Side-chain replacements in a minibinder against mobilization protein BmgB

Target, BmgB from Bacteroidales (possibly a single domain of it): MKTIKNRNENGRPKKEAIDRWQYRASIKLGLIEYKALLRNASTAGLTISEYIRSALRNSTVKERLTTTHLQLITKLTGMANNLNQIAKRANQAGYFAAKTESETLAKEIDNVIKSIENGA

Starting binder, 70 residues: MDYFAEALEEARRRFREKGRSPREFLLFAYRFFRDYIRSNLEFLREEPPPSPRAWRAFQRDFARRFLREV

Predicted complex (target, then binder):
């Protein structure tokens, strides 16, 4: 006689936690990072998965500035200086000169905005 | 005094503190500066033309309003 094995022993964990978390992400860690993860999870009394979820919920990753981002910040500062020079020339040459230079600057800004929106 | 350089540095600091991305900051800053150009053109049309003191006050006021939008 073979008792019907309790398939729950081989079955999935209780559905409440796993069923709500449907998406999977994978990472590779260096040895030092992996050992730290194990230690931190153990110290917190959490599984690795529980620790990672808790850390993600409570953390903010500061995005690194790229070289492109630094160049765009510098470009904006230069545009502000150009506008100051335009204002000085308007006191001497009048509104029409300032309008023409300002419209050129605004077009340059629109091109930069499009570049940023498209992934720059 | 370069009110814009100071304002840009402060705005960047505030975006970082709030966890906002550099891309979000750059889009905000460039769009706001485009509005500044329009305001500058409106100011330049005034009669009589602005004095140097009025220019500095305008620029300072705009930089303050820029920072309030952060």
């Amino acid at each position: 006689m073979k008792t019907i094995k309790n398939r729950n022993e081989n079955g999935r964990p209780k559905k409440e936690a796993i069923d709500r978390w449907q998406y999977r992400a994978s990472i590779k860690l260096g040895l030092i990072e992996y050992k730290a993860l194990l230690r931190n999870a153990s110290t917190a009394g959490l599984t690795i998965s529980e620790y990672i979820r808790s850390a993600l919920r409570n953390s903010t990753v500061k995005e690194r500035l790229t070289t492109t981002h630094l160049q765009l910040i510098t470009k904006l500062t230069g545009m502000a200086n150009n506008l100051n020079q335009i204002a000085k020339r308007a006191n001497q040459a009048g509104y029409f000169a300032a309008k023409t230079e300002s419209e050129t600057l605004a077009k340059e800004i629109d091109n930069v905005i499009k570049s940023i929106e498209n992934g720059a | 005094m370069d009110y814009f350089a100071e304002a840009l540095e402060e705005a960047r600091r505030r975006f970082r503190e709030k966890g906002r991305s550099p891309r979000e900051f750059l889009l905000f800053a460039y769009r706001f500066f485009r509005d500044y150009i329009r305001s500058n053109l409106e100011f330049l049309r005034e009669e009589p033309p602005p004095s140097p003191r009025a220019w500095r006050a305008f620029q300072r006021d705009f930089a303050r309003r820029f920072l309030r939008e952060v």

The site is a mostly helical face of the target, where nonpolar L72, I73, L76, M79, L83, I109, I113 and I116 are flanked by polar residues such as E63, N84, D110 and E117. The binder lays its second helix along it, with the first and third alongside. All structures and outcomes here are model predictions, unchecked by experiment.

Each mutant is compared with the parent sequence, meaning the best design so far. Replaced residues belong to the binder, and the partners they touch belong to the target.

1. P22→E/Y30→P/L44→V. P22 rests against target E63, L65 and H69, and L44 against Y95. Y30 sits among L72, L76, I109, V112, I113 and I116, hydrogen-bonding to the L72 and L76 backbone. Bottom line: far poorer predicted binding. No reliable complex emerges. Proline is the likeliest culprit, since it removes the ring and disrupts the helix.

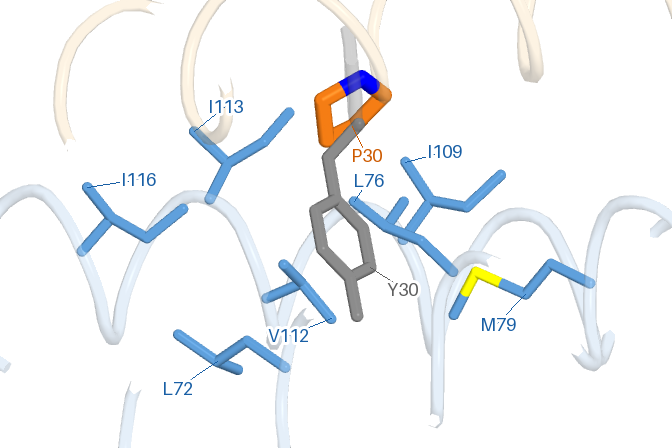
Y30→P near target L76, I109 and I113, with the old side chain gray, the new one orange and target residues blue. In every panel, a dashed line is a polar contact in that particular model; only those that persist from model to model count as bonds in the text.

2. R23→S/A29→I/R45→F. R23 hydrogen-bonds to the backbone of target I116 and E117, A29 grazes L76, and R45 touches Y95. Introduced into the binder, these give a predicted affinity that is compromised. S23 bonds to E63 and H69 instead, I29 meets L76, and F45 adds A98, K99 and S102. The gains may not repay losing arginine's hold on the end of a target helix.

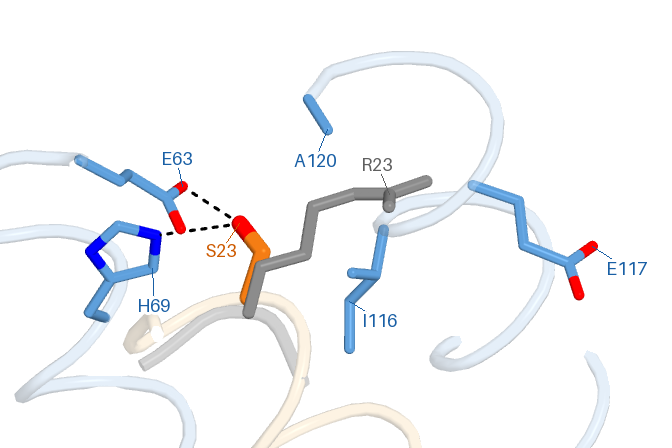
R23→S with target E63, H69, I116 and E117.

3. G19→K/L26→M/L44→Y. Loop residue G19 has no steady partner, L26 touches target H69, L72 and I73, and L44 touches Y95. If tested, this mutant should come out behind the parent sequence. K19 stays free, M26 keeps the same partners, and Y44 adds I86, A87 and A98, while binder I37 loses A106. The contacts offer no clear explanation.

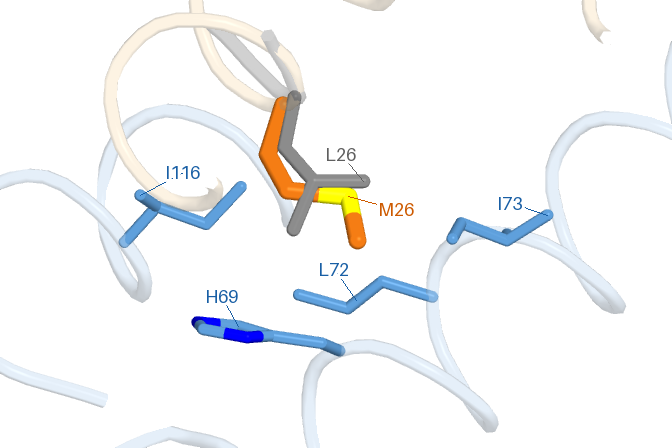
L26→M with target H69, L72 and I73.

4. Y30→L/R34→Y/Y36→F/R45→E. Y30 fills its nonpolar pocket, R34 forms a salt bridge with target D110, Y36 touches L83, and R45 touches Y95. Predicted consequence: greatly weakened binding. F36 and E45 keep their partners, but L30 loses the backbone hydrogen bonds along with L72 and I116, and Y34 cannot form the salt bridge. Both losses probably contribute.

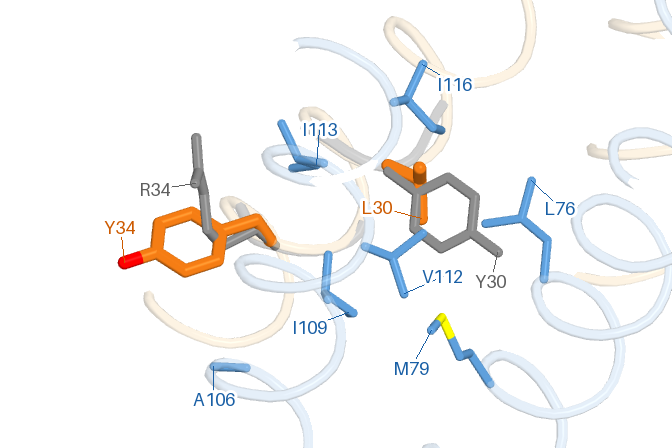
Y30→L/R34→Y with target L76, A106, I109 and I113.

5. S21→P/R23→V/L26→Q/Y36→M. S21 brushes target E63, R23 bonds to the I116 and E117 backbone, L26 covers H69, L72 and I73, and Y36 meets L83. This variant is modelled as a weaker binder than the parent sequence. The binder shifts on the target. P21 has no partner, V23 hardly reaches I116, Q26 retains only L72, and M36 stays on L83. Losing the arginine and putting an amide on a greasy patch may both hurt.

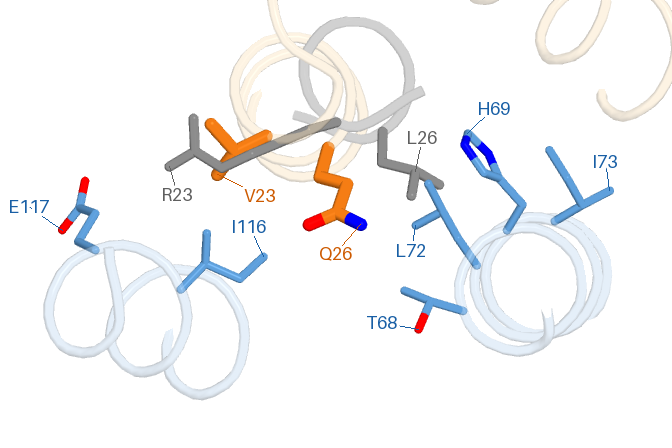
L26→Q/R23→V with target H69, L72, I73 and I116.

6. R23→L/L27→A/R31→M/L41→V. R23 and L27 engage target I116, R31 lies on I113 and pairs with E117, and L41 touches K99 and S102. Checked in silico, this looks like a major downgrade. The model cannot place the binder with any certainty, plausibly because so much of the grip around I116 and E117 goes at once.

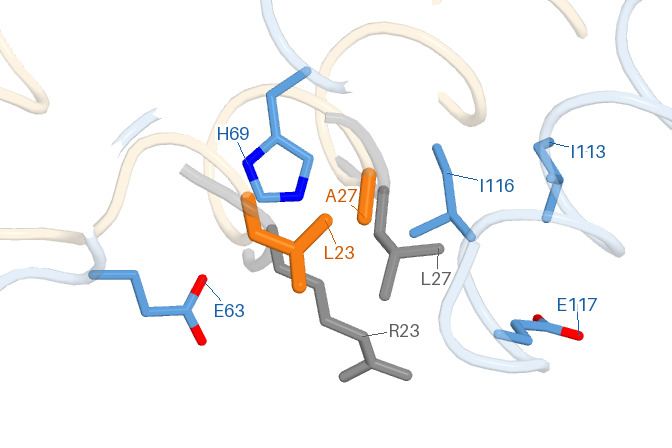
R23→L/L27→A with target I113, I116 and E117.

7. R23→A/L26→P/I37→N/L44→F. R23 holds the target's I116 and E117 backbone, L26 covers L72 and I73, I37 nestles among L83, S102, L105 and A106, and L44 meets Y95. Bottom line: much poorer computed binding. Again no dependable complex forms. A helical proline, a polar group in a largely nonpolar spot and the missing arginine are all suspects.

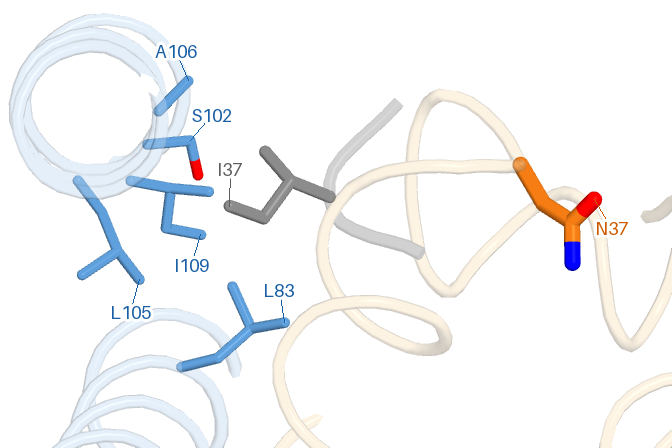
I37→N laid onto the parent's pose, with target L83, S102, L105 and A106.

8. M1→D/L8→I/F33→L/N40→F. M1 has no steady partner, L8 touches target L76, F33 spans L76, M79, A80, L83 and I109, and N40 grazes L83. In the binder, these give a predicted affinity that is improved. I8 adds T77, F40 covers L83, I86 and A87, and L33 keeps only M79 and I109, while binder F25 and A29 settle onto L76. Wider nonpolar coverage may explain it, though no replacement is isolated. This becomes the parent sequence.

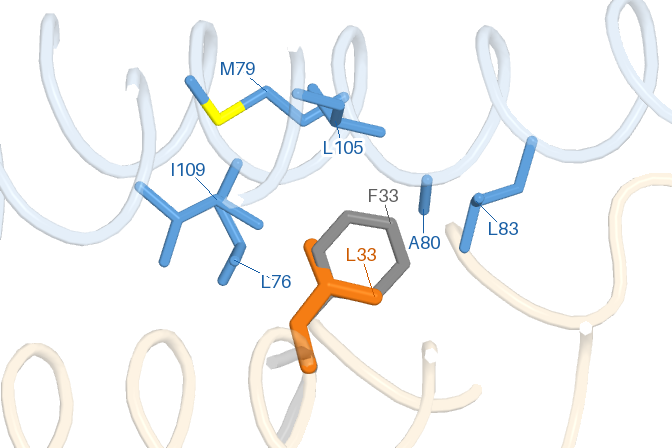
F33→L with target L76, M79, L83 and I109.

9. R12→L/R16→K/L26→M. R12 touches target I73, R16 sits near the like-charged K62, and L26 covers H69, L72 and I73. If tested, this mutant should come out about level with the parent sequence. L12 and M26 keep their partners, and K16 skims K62 and L65. Methionine appears tolerable at 26, so it seems a less likely cause of the loss in mutant 3. The parent stays.

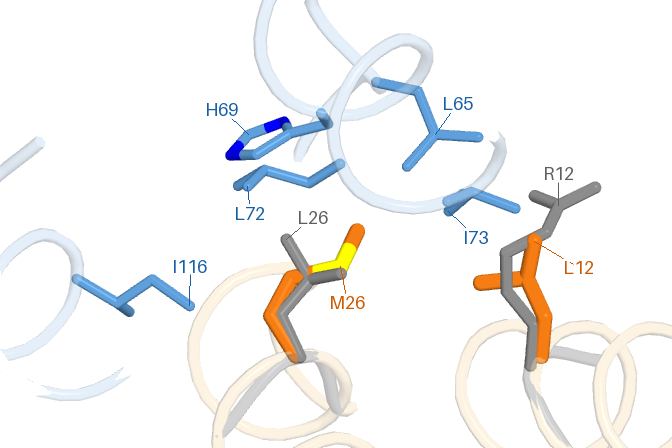
L26→M/R12→L with target H69, L72 and I73.

10. L27→E/A29→S/Y30→W. L27 touches target I116, A29 touches L76, and Y30 bonds to the L72 and L76 backbone. Expected consequence: weakened binding. W30 fills much the same pocket but loses the L76 bond, and binder R34 loses its D110 salt bridge. E27 and S29 keep their partners, though polar groups probably suit those nonpolar residues less well.

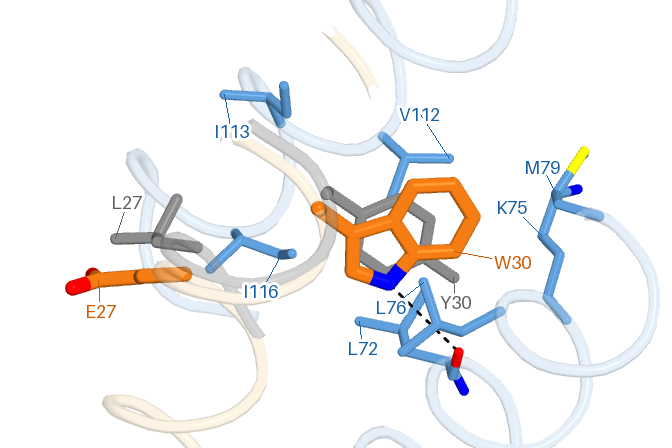
Y30→W/L27→E with target L72, L76 and I116.

11. D2→T/R23→E/R34→W/F40→M. D2 grazes target N81, R23 holds the I116 and E117 backbone, R34 pairs with D110, and F40 covers L83, I86 and A87. This variant is predicted to bind more weakly than the parent sequence. T2 makes only glancing contact, E23 bonds to H69 instead, W34 drops the salt bridge, and M40 keeps only L83. Removing positive charge beside acidic target residues is a plausible cause.

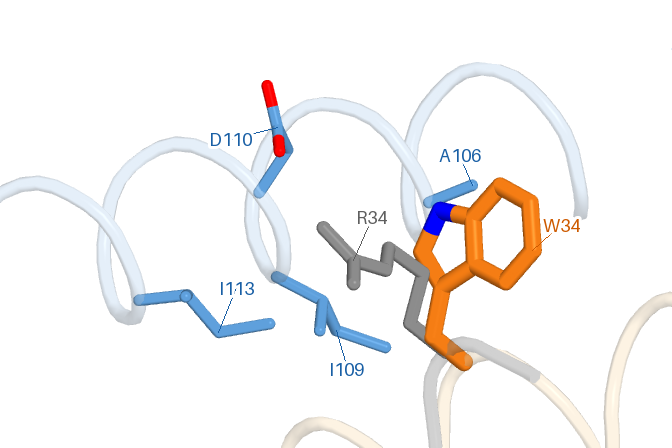
R34→W with target A106, I109 and D110.

12. A5→L/Y36→F/P49→R/F62→S. A5 and Y36 only skim target T77 and L83 respectively, and P49 and binder F62 have no steady partners. Checked in silico, this looks like an upgrade. L5 and F36 make firmer contact with those residues, and R49 reaches N91, A93 and G94 and bonds to the Q92 backbone. S62 stays free. Tighter packing and the new loop contact may share the credit. All four replacements carry forward.

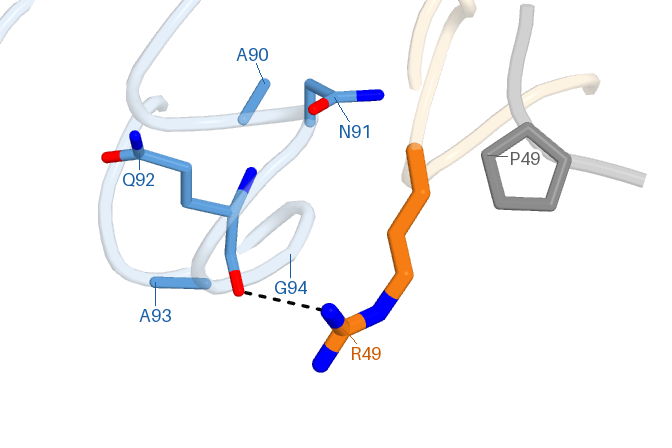
P49→R with target N91, Q92, A93 and G94.

13. E17→D/R20→Q/L41→Y/R45→L. E17 and R20 have no steady partners, L41 touches target K99 and S102, and R45 touches Y95. Bottom line: poorer predicted binding. Y41 trades K99 for a bond to the E103 backbone, and L45 stays on Y95. These modest changes do not explain the drop.

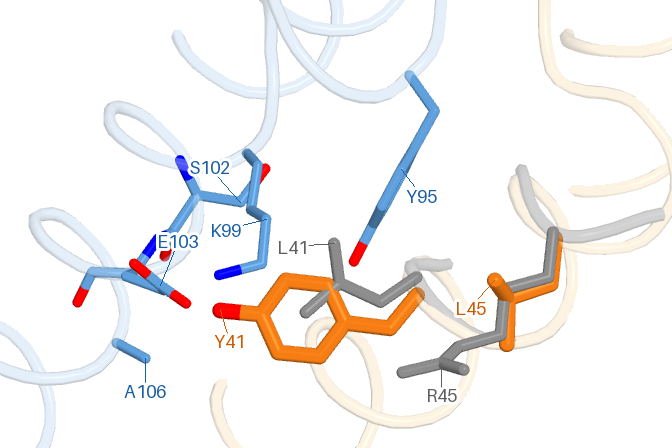
L41→Y/R45→L with target Y95, K99, S102 and E103.

14. D2→N/P22→I/W55→V. D2 now bonds to target N84, P22 rests against E63, L65 and H69, and W55 covers L83, N84 and A87, also bonding to N84. Together, these give a modelled affinity that is improved. N2 bonds to N81, V55 keeps only A87, and I22 retains proline's partners while adding a backbone hydrogen bond to E63. That bond may help, since proline lacks a backbone NH to donate. This is the new parent sequence.

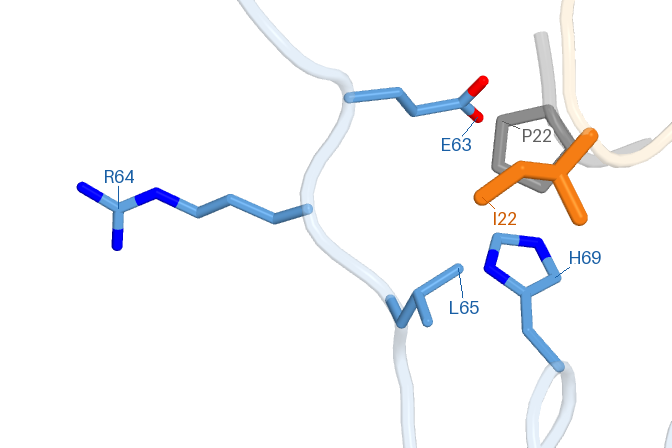
P22→I with target E63, L65 and H69.

15. L27→Y/L33→R/R34→H/R49→Y. L27 touches target I116, L33 sits on M79, A80 and L83, R34 pairs with D110, and R49 bonds to the N91 backbone. If tested, this mutant should fall behind the parent sequence. Y27 adds I113 and E117, but R33 trades nonpolar packing for a bond to the M79 backbone. H34 makes only a hydrogen bond in place of the salt bridge, and Y49 merely touches N91. Burying a charge at 33 is probably costly.

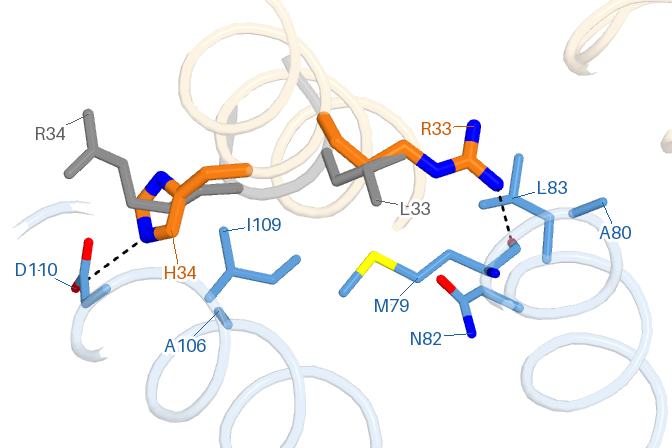
L33→R/R34→H with target M79, A80, L83 and D110.

16. L5→V/I8→Y/R31→H/V55→A. L5 touches target T77 and A80, I8 touches L76, R31 pairs with E117, and V55 meets A87. Predicted consequence: weakened binding. Y8 stays on L76, but V5 loses A80, H31 loses the salt bridge, and A55 scarcely reaches A87. The shorter side chains probably give up too much.

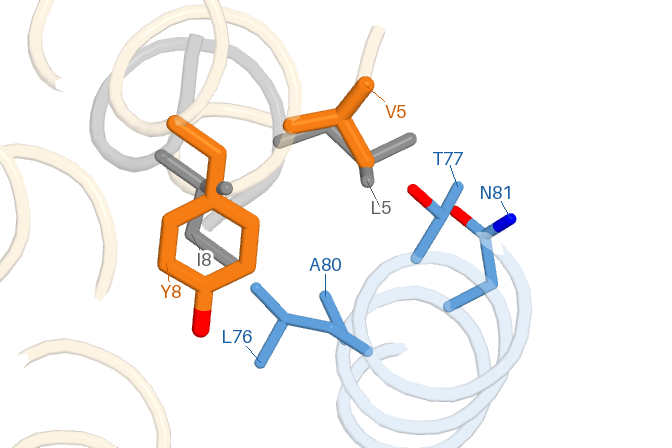
L5→V/I8→Y with target L76, T77 and A80.

17. S21→D/F25→K/R34→K/Q59→E. S21 brushes target E63, F25 lies on L76, R34 pairs with D110 and touches I113, and Q59 bonds to N84. This variant is computed to be a far weaker binder than the parent sequence. D21 gains a backbone bond to E63 and K34 keeps the salt bridge, but K34 leaves I113, K25 leaves L76, and E59 loses N84. Those losses may contribute, though they hardly account for so large a drop.

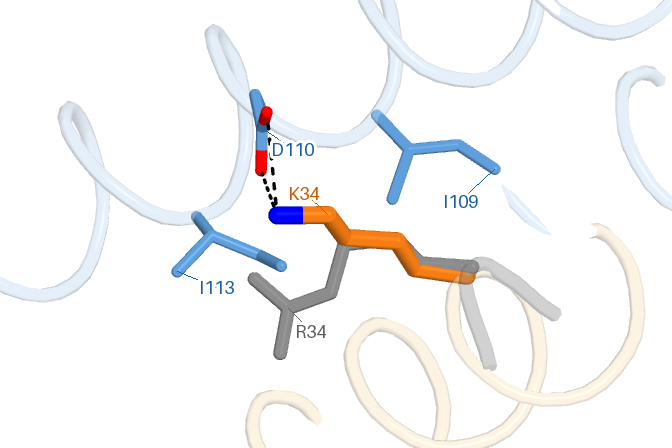
R34→K with target I109, D110 and I113.

18. A29→G/Y30→A/F40→L. A29 touches target L76, Y30 occupies its pocket, and F40 covers A87 and A90. Checked in silico, this looks like a downgrade. G29 only skims L76, A30 keeps just I113, and L40 just A87. The emptied pocket is the likeliest reason, and glycine may also loosen the helix.

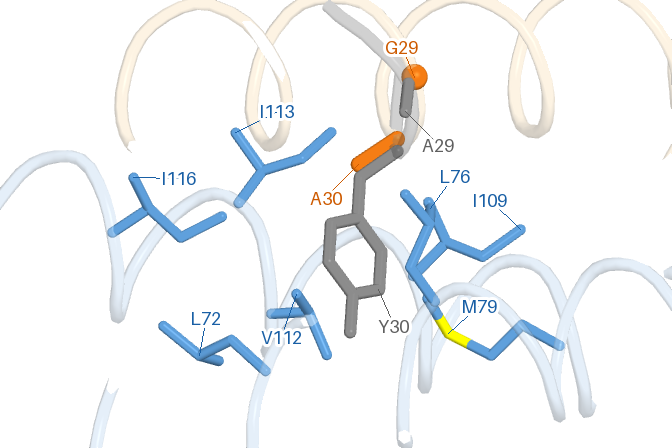
Y30→A/A29→G with target L76, M79, I109 and I113.

19. N2→M/I8→F/R49→S/P50→L. N2 bonds to target N81, I8 touches L76, and R49 and P50 both hydrogen-bond with N91. Bottom line: poorer expected binding. F8 adds A80 and L50 rests on A90 and N91, but M2 and S49 lose touch with the target. The extra packing apparently fails to replace the hydrogen bonds.

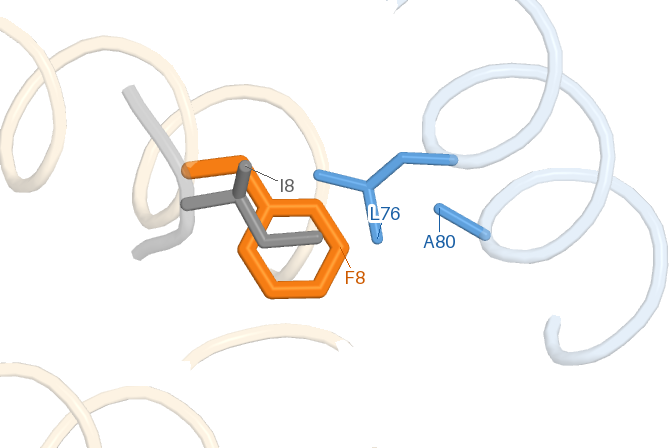
I8→F with target L76 and A80.

The best design is mutant 14, which also carries the replacements from mutants 8 and 12. It is predicted to bind far better than the start, with a confidently modelled interface.

Final binder: DNYFLEAIEEARRRFREKGRSIREFLLFAYRFLRDFIRSFLEFLREEPRPSPRAVRAFQRDSARRFLREV

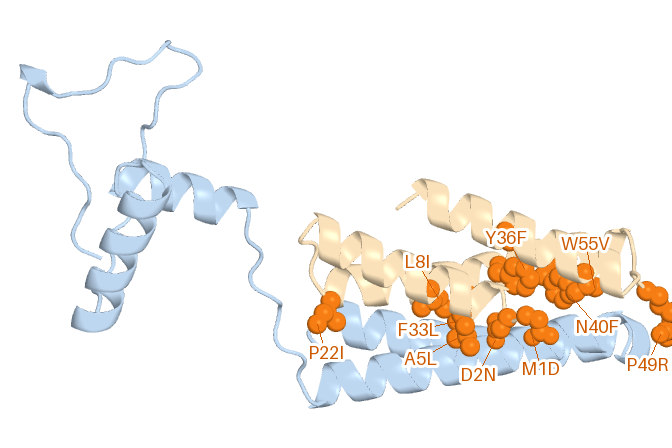
The whole final complex, with the target pale blue, the binder pale orange and side chains that differ from the start as orange spheres.

Because every mutant combines replacements, preferences at single positions are inferences. The predictions favor an intact second helix with tyrosine at binder position 30, where the ring fills the pocket around target L76, I109 and I113 and the hydroxyl can reach the backbone. They favor nonpolar side chains around it at 22, 25, 26, 27, 29, 33, 36, 37 and 40, supported by L5 and I8 on the first helix. At the rim they favor arginine at 23 for the target's I116 and E117 backbone, at 31 for E117 and at 34 for D110, along with hydrogen bonds from binder N2, R49 and Q59 to target N81, N91 and N84.

The changes to avoid, by these predictions, are proline within the second helix, charged or polar groups on its nonpolar face, a smaller residue at 30 and loss of the rim arginines. Extra bulk or additional contacts alone do not reliably improve modelled binding.